Review of a nanobody against a Rieske 2Fe-2S domain protein

The target is a Rieske 2Fe-2S domain-containing protein from a Dehalococcoidia bacterium, and the binder is a nanobody.

Target sequence: MLPACREAPFLMRAPHSRRSSLAQFVQAIPFTALKEGDVVPARLDAYYLAFYLLEGQPYCTDDLCTHEDNMLSDGGYVDGDEVECAYHGARFNLKTGRATRFPANSSIRSYPVEVRDGYVYVAVG

Starting binder sequence: EVQLVESGGGLVQTGDSLRLSCAASGSIGPFTLEAWFRQAPGKQRELVARVWDDGEAYYADFAKVRFTISRDTAKQTVYLQMSSLRPEDTAVYYCAVLVDFRRYWGQGTQVTVSS

Residues are numbered sequentially along each chain as shown. Every structure and every effect on binding described here was computed from models, and none has been tested at the bench.

Round 1. Two mutations were made to the starting design: Glu56 to Gln in CDR2 and Arg103 to Val in CDR3. Predicted affinity after this pair stood below that of the running best, so the starting design was kept. Glu56 had hydrogen-bonded to and packed against the target's Tyr48, while Arg103 had packed on Pro41 and hydrogen-bonded to the backbone of Ser73. The model could not place either replacement with confidence. Both mutations removed a charge, which may have mattered, but their effects cannot be separated.

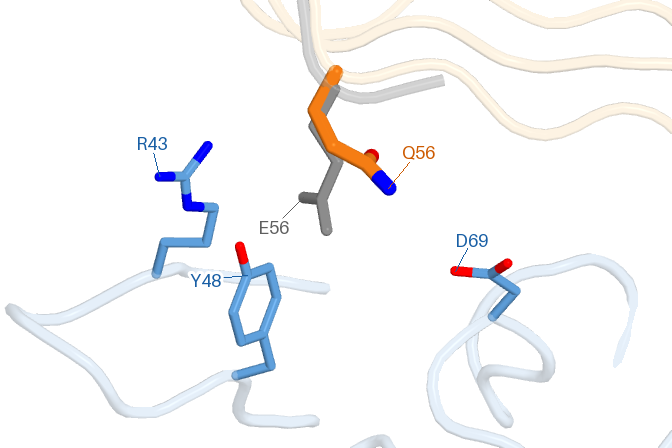
Binder Glu56 to Gln near target Arg43, Tyr48 and Asp69, with the old side chain in gray, the new one in orange and target residues in blue, the variant laid onto the earlier pose. These views use one predicted model apiece and draw its polar contacts as dashes; the discussion ignores those that don't recur across predictions.

Round 2. Trp52 to Asp and Tyr58 to Asn, both in CDR2, were made together. The double variant looked like a worse binder than the running best in the predictions, and the starting design stayed in place. Trp52 had covered the target's Pro41 and Arg43, and Tyr58 had rested on Asp69. No reliable contacts emerged for the new residues. Both mutations swapped an aromatic ring for a small polar group, so lost packing surface is a reasonable inference, though the share of each is unknown.

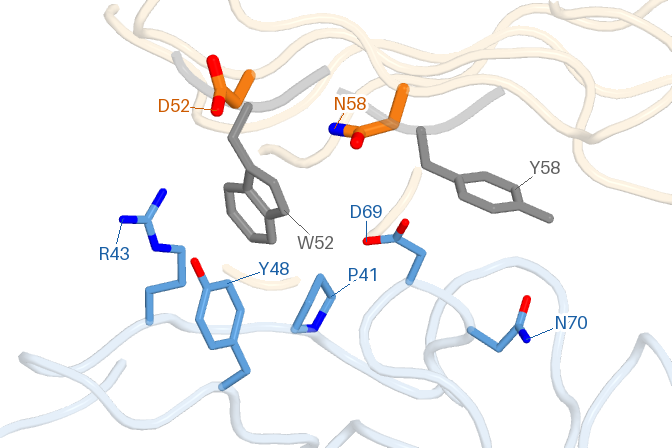
Binder Trp52 to Asp and Tyr58 to Asn near target Pro41, Arg43, Tyr48, Asp69 and Asn70, with the variant laid onto the earlier pose.

Round 3. Arg50 to Trp, in CDR2, was a single mutation. With it, affinity for the target would probably decrease, and the starting design remained the running best. Arg50 had formed a salt bridge with the target's Asp74, in a loop. Trp is large enough to fill space but carries no charge, so it could not have replaced that salt bridge; this is the likeliest reason for the drop. Where the Trp would settle was not clear from the model.

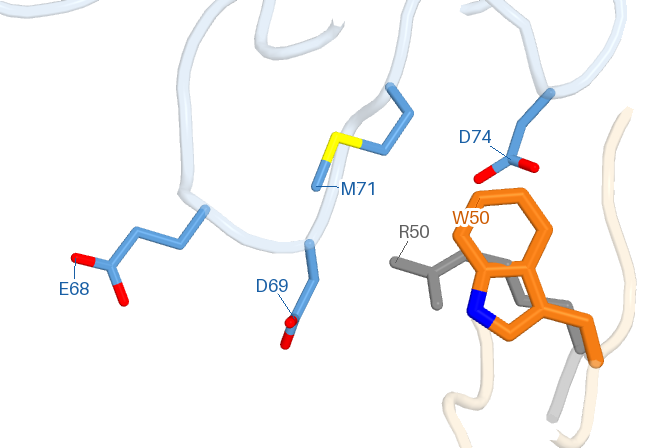
Binder Arg50 to Trp near target Glu68, Asp69, Met71 and Asp74, with the variant laid onto the earlier pose.

Round 4. Trp52 to Phe in CDR2 was combined with Arg102 to Gln in CDR3. Provided both were present, the binder's hold on the target was predicted to loosen, so the starting design carried on. Trp52 had packed on Pro41 and Arg43, whereas Arg102 had held no lasting contact with the target. Phe keeps an aromatic ring but a smaller one, which may have left part of that surface uncovered. Neither new side chain was placed confidently, and the Arg102 change may have contributed too.

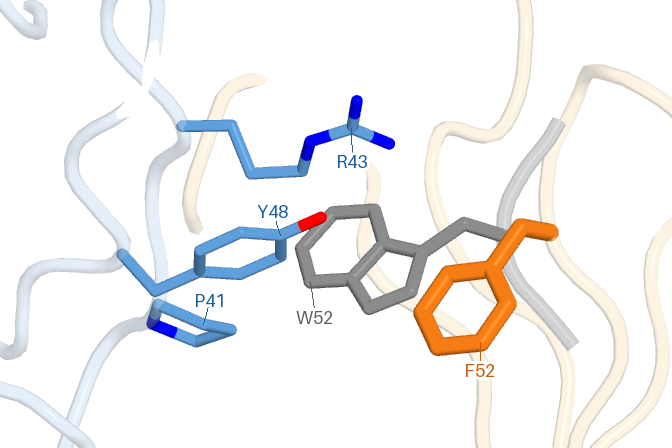
Binder Trp52 to Phe near target Pro41, Arg43 and Tyr48, with the variant laid onto the earlier pose.

Round 5. Phe101 to Pro, in CDR3, was tried alone. Predicted affinity after the mutation stood below that of the running best, and the starting design was retained. Phe101 had packed against the target's Ile29, Pro30 and Ala42, a greasy patch on its strands. Pro is also nonpolar, but it is smaller and has no aromatic ring, so it probably covered less of the patch. The model gave no dependable contacts for Pro101 to settle the matter.

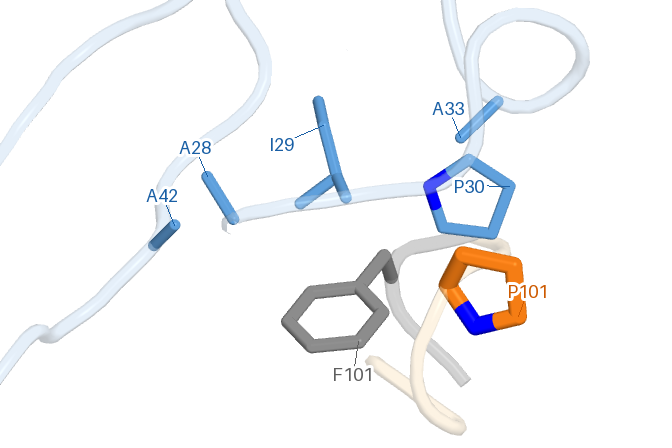
Binder Phe101 to Pro near target Ala28, Ile29, Pro30, Ala33 and Ala42.

Round 6. Phe101 to Leu was made at the same CDR3 position. The Leu variant looked like a worse binder than the running best, again by prediction, and the starting design held its place. The side chain being replaced was the one packed on Ile29, Pro30 and Ala42. Leu is hydrophobic and fairly bulky, so greasiness alone was apparently not enough; the missing aromatic ring is the plainest difference. The contacts of Leu101 itself could not be modelled with confidence.

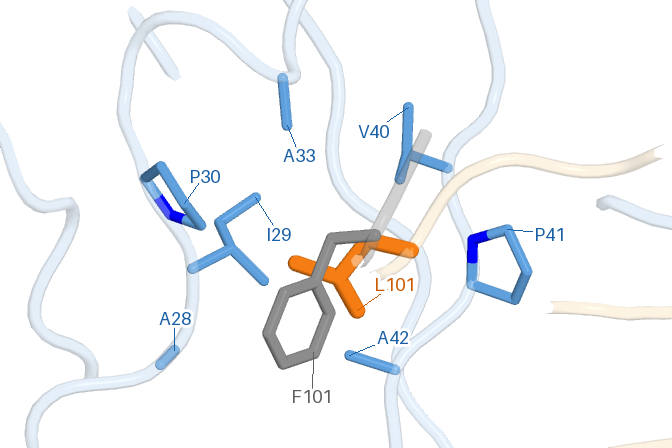
Binder Phe101 to Leu near target Ala28, Ile29, Pro30, Ala33, Val40, Pro41 and Ala42.

Round 7. Arg102 to Pro and Arg103 to Phe changed two neighboring CDR3 residues. With both in place, affinity for the target would probably decrease, leaving the starting design as the running best. Arg102 had made no stable contact, while Arg103 had packed on the target's Pro41 and hydrogen-bonded to the backbone of Ser73. Phe could in principle still pack on Pro41, but it cannot supply that side-chain hydrogen bond. The pair also removed two positive charges, and nothing here shows which change did more harm.

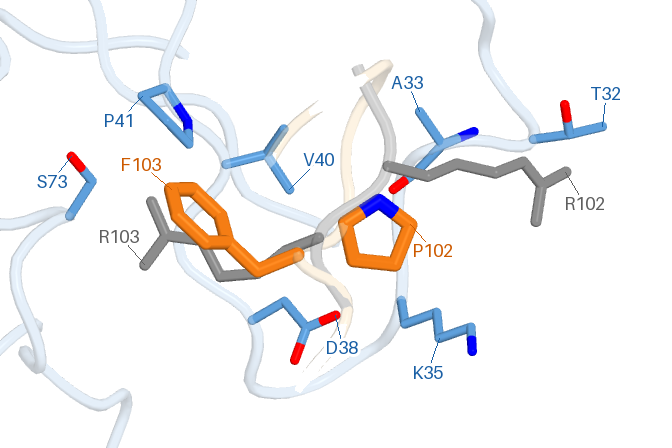
Binder Arg102 to Pro and Arg103 to Phe near target Thr32, Ala33, Lys35, Asp38, Val40, Pro41 and Ser73, with the variant laid onto the earlier pose.

Round 8. Leu33 to Arg in CDR1 was paired with Leu98 to Arg in CDR3. Provided both were present, the binder's hold on the target was predicted to tighten, and this design became the running best. Leu33 had only grazed Pro41; Arg33 packed on it, hydrogen-bonded to Ser73 and formed a salt bridge with Asp74. Leu98 had packed on Pro41; Arg98 kept that contact and added a salt bridge with Asp38 and a hydrogen bond to the backbone of Val39. New positive charge facing target acids probably helped, but the two mutations were not separated.

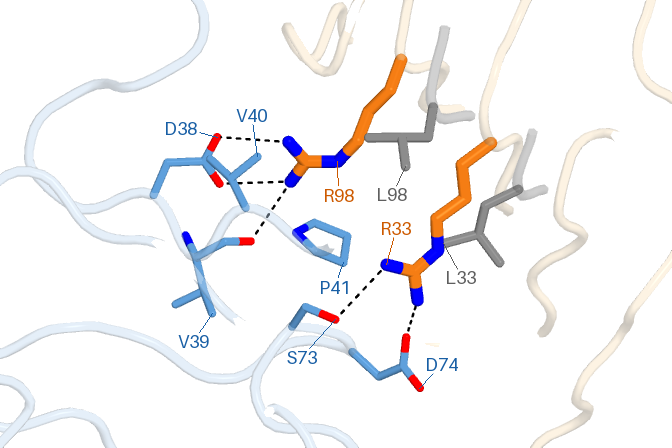
Binder Leu33 to Arg and Leu98 to Arg near target Asp38, Val39, Val40, Pro41, Ser73 and Asp74.

Round 9. Asp54 to Asn, in CDR2, was made on the new running best. Predicted affinity after it stood far below that of the running best, so the round 8 design was kept. Asp54 had formed a salt bridge with the target's Arg43. Asn is nearly the same size and still polar, but it is uncharged. That makes the lost negative charge the natural explanation, although the model did not show confidently what Asn54 would contact.

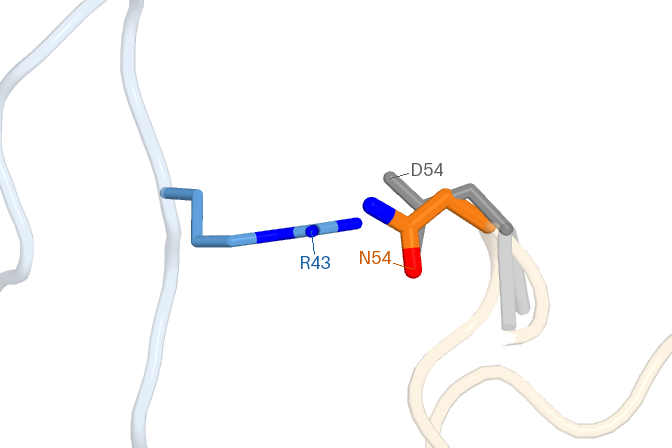
Binder Asp54 to Asn near target Arg43, with the variant laid onto the earlier pose.

Round 10. Phe101 to Tyr returned to the CDR3 position that packs on the target's strands. The Tyr variant looked like a better binder than the running best, as predicted, and replaced it. Phe101 had touched Ile29, Pro30 and Ala42; Tyr101 kept all three and also packed on Val40. Tyr preserves the aromatic ring and adds a polar hydroxyl. The slightly wider contact may account for the gain, but no new hydrogen bond from Tyr101 to the target appeared in the model.

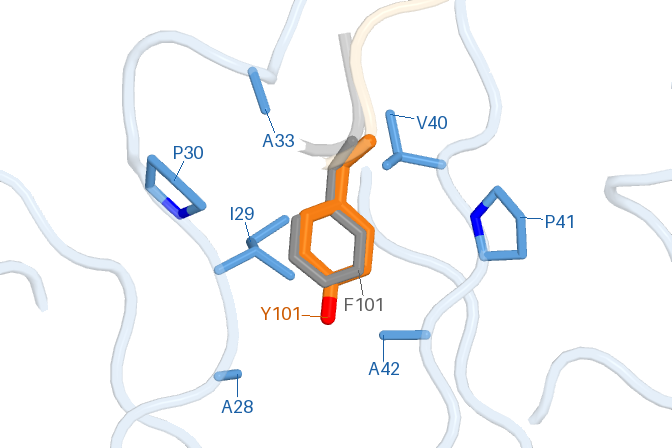
Binder Phe101 to Tyr near target Ala28, Ile29, Pro30, Ala33, Val40, Pro41 and Ala42.

Round 11. Asp54 to Tyr revisited the CDR2 acid. With this mutation, affinity for the target would probably decrease sharply, and the round 10 design stayed the running best. As before, the residue lost was the partner of target Arg43 in a salt bridge. Tyr is much larger than Asp and uncharged, so it could not restore that pairing, and its bulk may have caused further trouble. Its own contacts were too uncertain to describe.

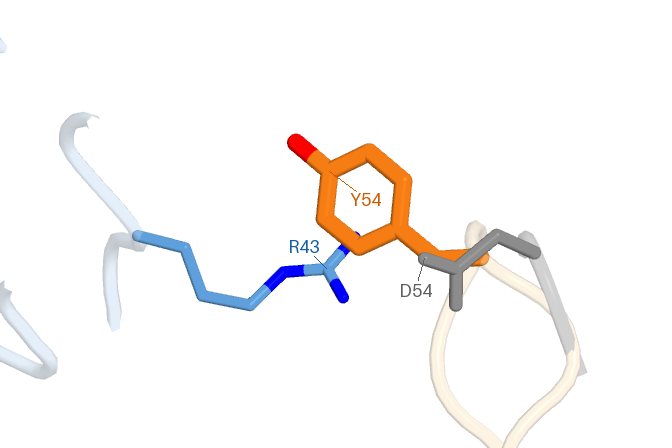
Binder Asp54 to Tyr near target Arg43, with the variant laid onto the earlier pose.

Round 12. Arg33 to Leu put the original CDR1 residue back while leaving Arg98 and Tyr101 in place. Provided Leu33 was present, the binder's hold on the target was predicted to tighten, making this the running best. On paper it gave up a good deal: Arg33 had packed on Pro41, hydrogen-bonded to Ser73 and paired with Asp74, whereas Leu33 just brushed Pro41. Arg98 did gain packing on Val40. The contacts do not readily explain the improvement, but Arg50 still served Asp74, so Arg33 may have been redundant there.

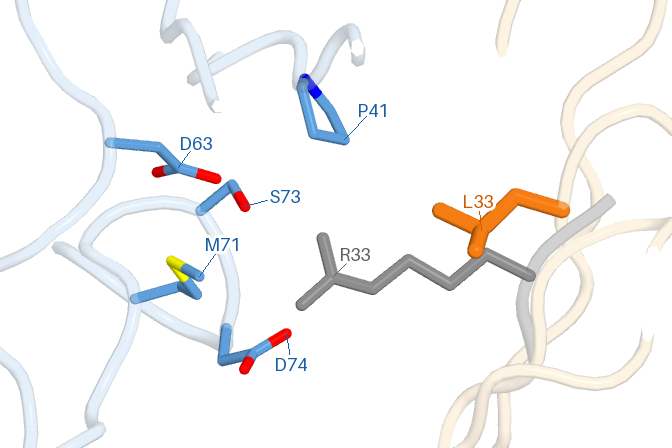
Binder Arg33 to Leu near target Pro41, Asp63, Met71, Ser73 and Asp74.

Round 13. Asp100 to Thr, in CDR3, changed the residue just before Tyr101. Predicted affinity after the mutation stood far below that of the running best, and the round 12 design was kept. Asp100 had packed on the target's Pro30 and made no other listed contact. Thr is similar in size but uncharged, so the negative charge may matter in some way. That single contact does not account for so large a drop, and Thr100 itself was not placed with confidence.

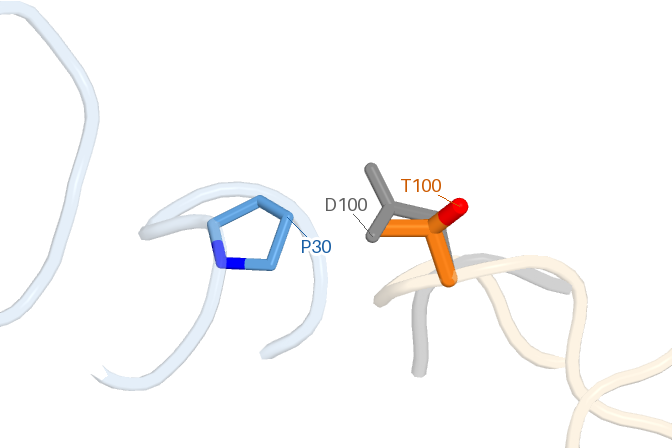
Binder Asp100 to Thr near target Pro30, with the variant laid onto the earlier pose.

Round 14. Arg103 to Trp, in CDR3, was tested by itself. The Trp variant looked like a much worse binder than the running best in the modelling, so the round 12 design continued. In that design Arg103 formed a salt bridge with the target's Asp38, a contact first seen in round 8. Trp offers a broad aromatic surface but no charge, and losing the pairing with Asp38 probably cost more than any packing returned. No trustworthy position for the Trp was obtained.

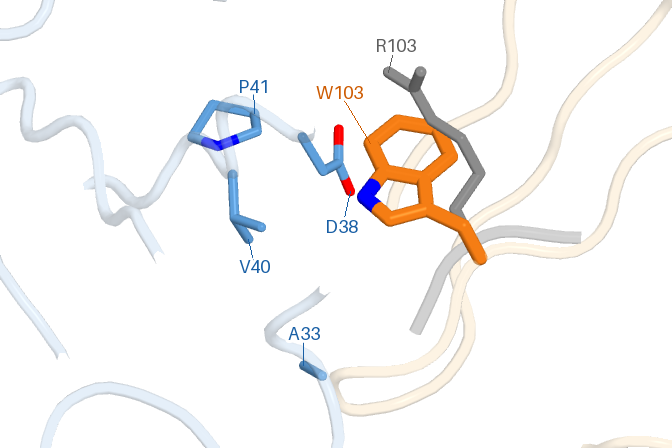
Binder Arg103 to Trp near target Ala33, Asp38, Val40 and Pro41, with the variant laid onto the earlier pose.

Round 15. Trp52 to Val was a lone mutation in CDR2. With it, affinity for the target would probably decrease sharply, and the round 12 design remained the running best. Trp52 had by then packed on Pro41, Ala42 and Arg43. Val is hydrophobic but far smaller and not aromatic, so it probably left much of that surface bare. The model could not say with confidence what Val52 would touch.

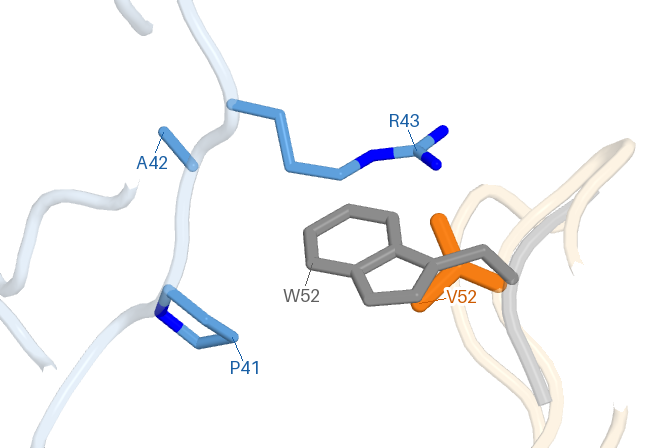
Binder Trp52 to Val near target Pro41, Ala42 and Arg43, with the variant laid onto the earlier pose.

Round 16. Arg98 to Tyr, in CDR3, replaced one of the residues introduced in round 8. Provided Tyr98 was present, the binder's hold on the target was predicted to loosen greatly, and Arg98 was kept. Arg98 had paired with Asp38, hydrogen-bonded to the backbone of Val39 and packed on Val40 and Pro41. Tyr98 kept only the Pro41 packing and gained a hydrogen bond to the backbone of Ser73. The whole pose also shifted, and Asp53 lost its salt bridge with Arg43. Loss of positive charge opposite Asp38 is a likely cause.

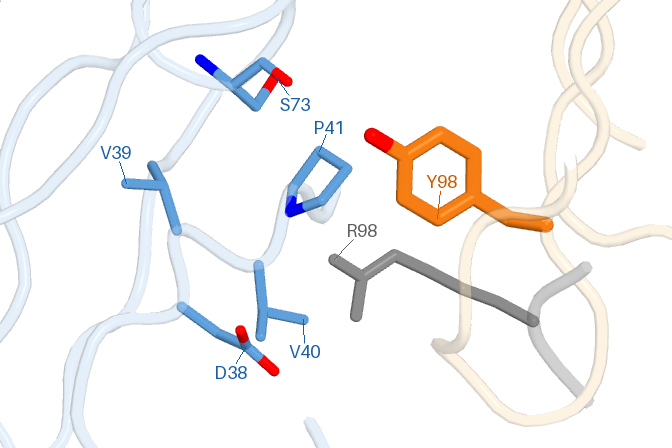
Binder Arg98 to Tyr near target Asp38, Val39, Val40, Pro41 and Ser73.

Round 17. Asp100 to Glu and Tyr101 to Phe were made side by side in CDR3. Predicted affinity after the pair stood far below that of the running best, which did not change. Glu100 lost the packing on Pro30 and merely skimmed Ala33, while Phe101 kept every contact Tyr101 had made, with Ile29, Pro30, Val40 and Ala42. Arg98 also lost its packing on Val40. Glu retains the charge but is longer, which may have upset the fit, yet the contacts cannot apportion the loss between the two mutations.

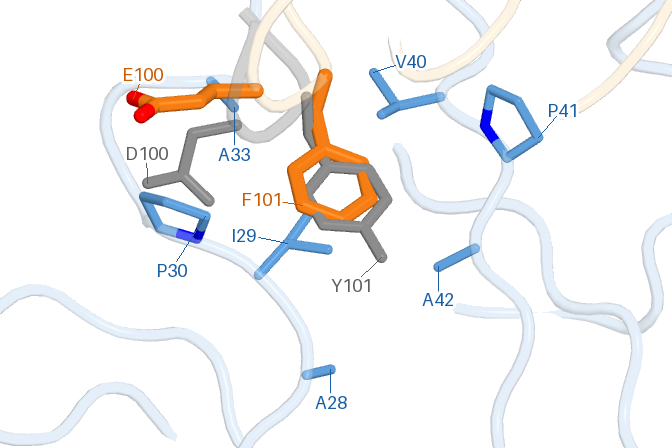
Binder Asp100 to Glu and Tyr101 to Phe near target Ala28, Ile29, Pro30, Ala33, Val40, Pro41 and Ala42.

Round 18. Glu56 to Trp, in CDR2, was made alone. The Trp variant looked like a much worse binder than the running best, on prediction, and Glu56 stayed. Glu56 had formed a salt bridge with the target's Arg43 and had both hydrogen-bonded to and packed on Tyr48. Trp56 preserved only the packing on Tyr48. Since that packing survived, the loss probably came from the missing charge and polar contact.

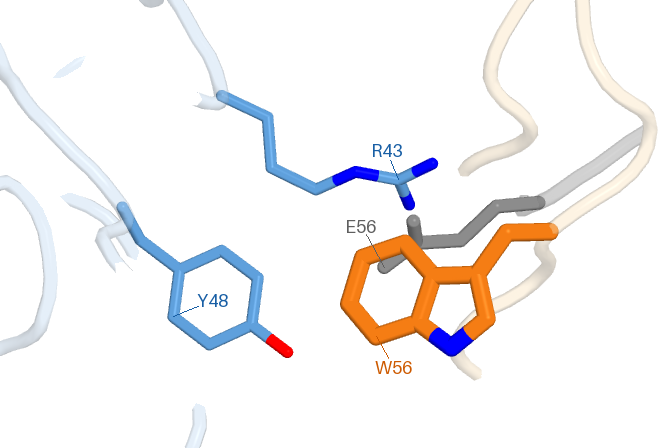
Binder Glu56 to Trp near target Arg43 and Tyr48.

Round 19. Tyr101 to Ile changed the CDR3 aromatic once more. With this mutation, affinity for the target would probably decrease sharply, so the round 12 design was still the running best. Tyr101 had packed on Ile29, Pro30, Val40 and Ala42. Ile is hydrophobic but lacks both the ring and the hydroxyl, and it probably filled the patch less well. How it would sit there was not resolved.

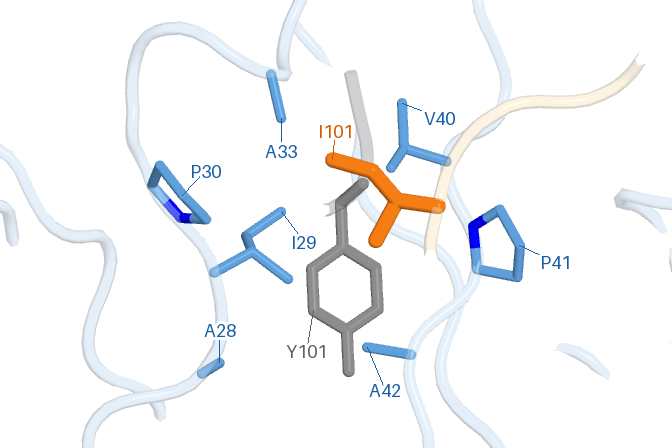
Binder Tyr101 to Ile near target Ala28, Ile29, Pro30, Ala33, Val40, Pro41 and Ala42.

The best design overall was the one from round 12. It differs from the start by only two mutations, Leu98 to Arg and Phe101 to Tyr, and was predicted to bind far better, with moderate confidence in its modelled interface.

Final binder sequence: EVQLVESGGGLVQTGDSLRLSCAASGSIGPFTLEAWFRQAPGKQRELVARVWDDGEAYYADFAKVRFTISRDTAKQTVYLQMSSLRPEDTAVYYCAVRVDYRRYWGQGTQVTVSS

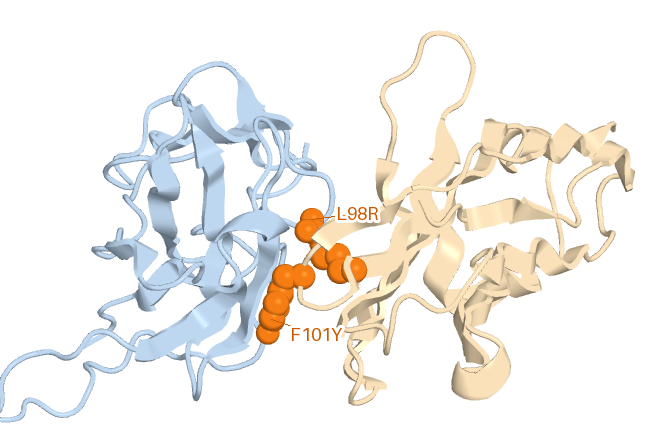
The whole final complex, with the target in pale blue, the binder in pale orange and the side chains that differ from the start shown as orange spheres.

What this target wants, as far as the predictions go, is a greasy center flanked by matched charges. For the hydrophobic patch of Ile29, Pro30, Val40 and Ala42, they favor an aromatic residue at binder position 101, with Tyr ahead of Phe; Leu, Ile and Pro all fell short. Position 52 favors Trp over Pro41, Ala42 and Arg43. Val alone was much worse there, while Phe and Asp also lost ground, but alongside other mutations.

Target Arg43 calls for acids. Asp54 should stay, since neither Asn nor Tyr could stand in for it, and Glu56 also reaches Tyr48. Asp53 pairs with Arg43 as well, though it was never mutated. Target Asp38 and Asp74 call for positive charge: Arg98 and Arg103 for the first, Arg50 for the second. Uncharged replacements for these three arginines were all predicted to weaken binding, some of them in company with other changes.

More charge was not always better. Arg33 made several contacts, yet Leu was preferred there once Arg98 and Tyr101 were present. Asp100 is best left alone, although its contact with Pro30 does not explain why, and the effect of Glu there remains tangled with the change at 101. Tyr58 and Arg102 were mutated only in combination, so their own worth is still open. The main thing to avoid is trading a paired charge for neutral bulk, or a broad aromatic for a small or aliphatic side chain.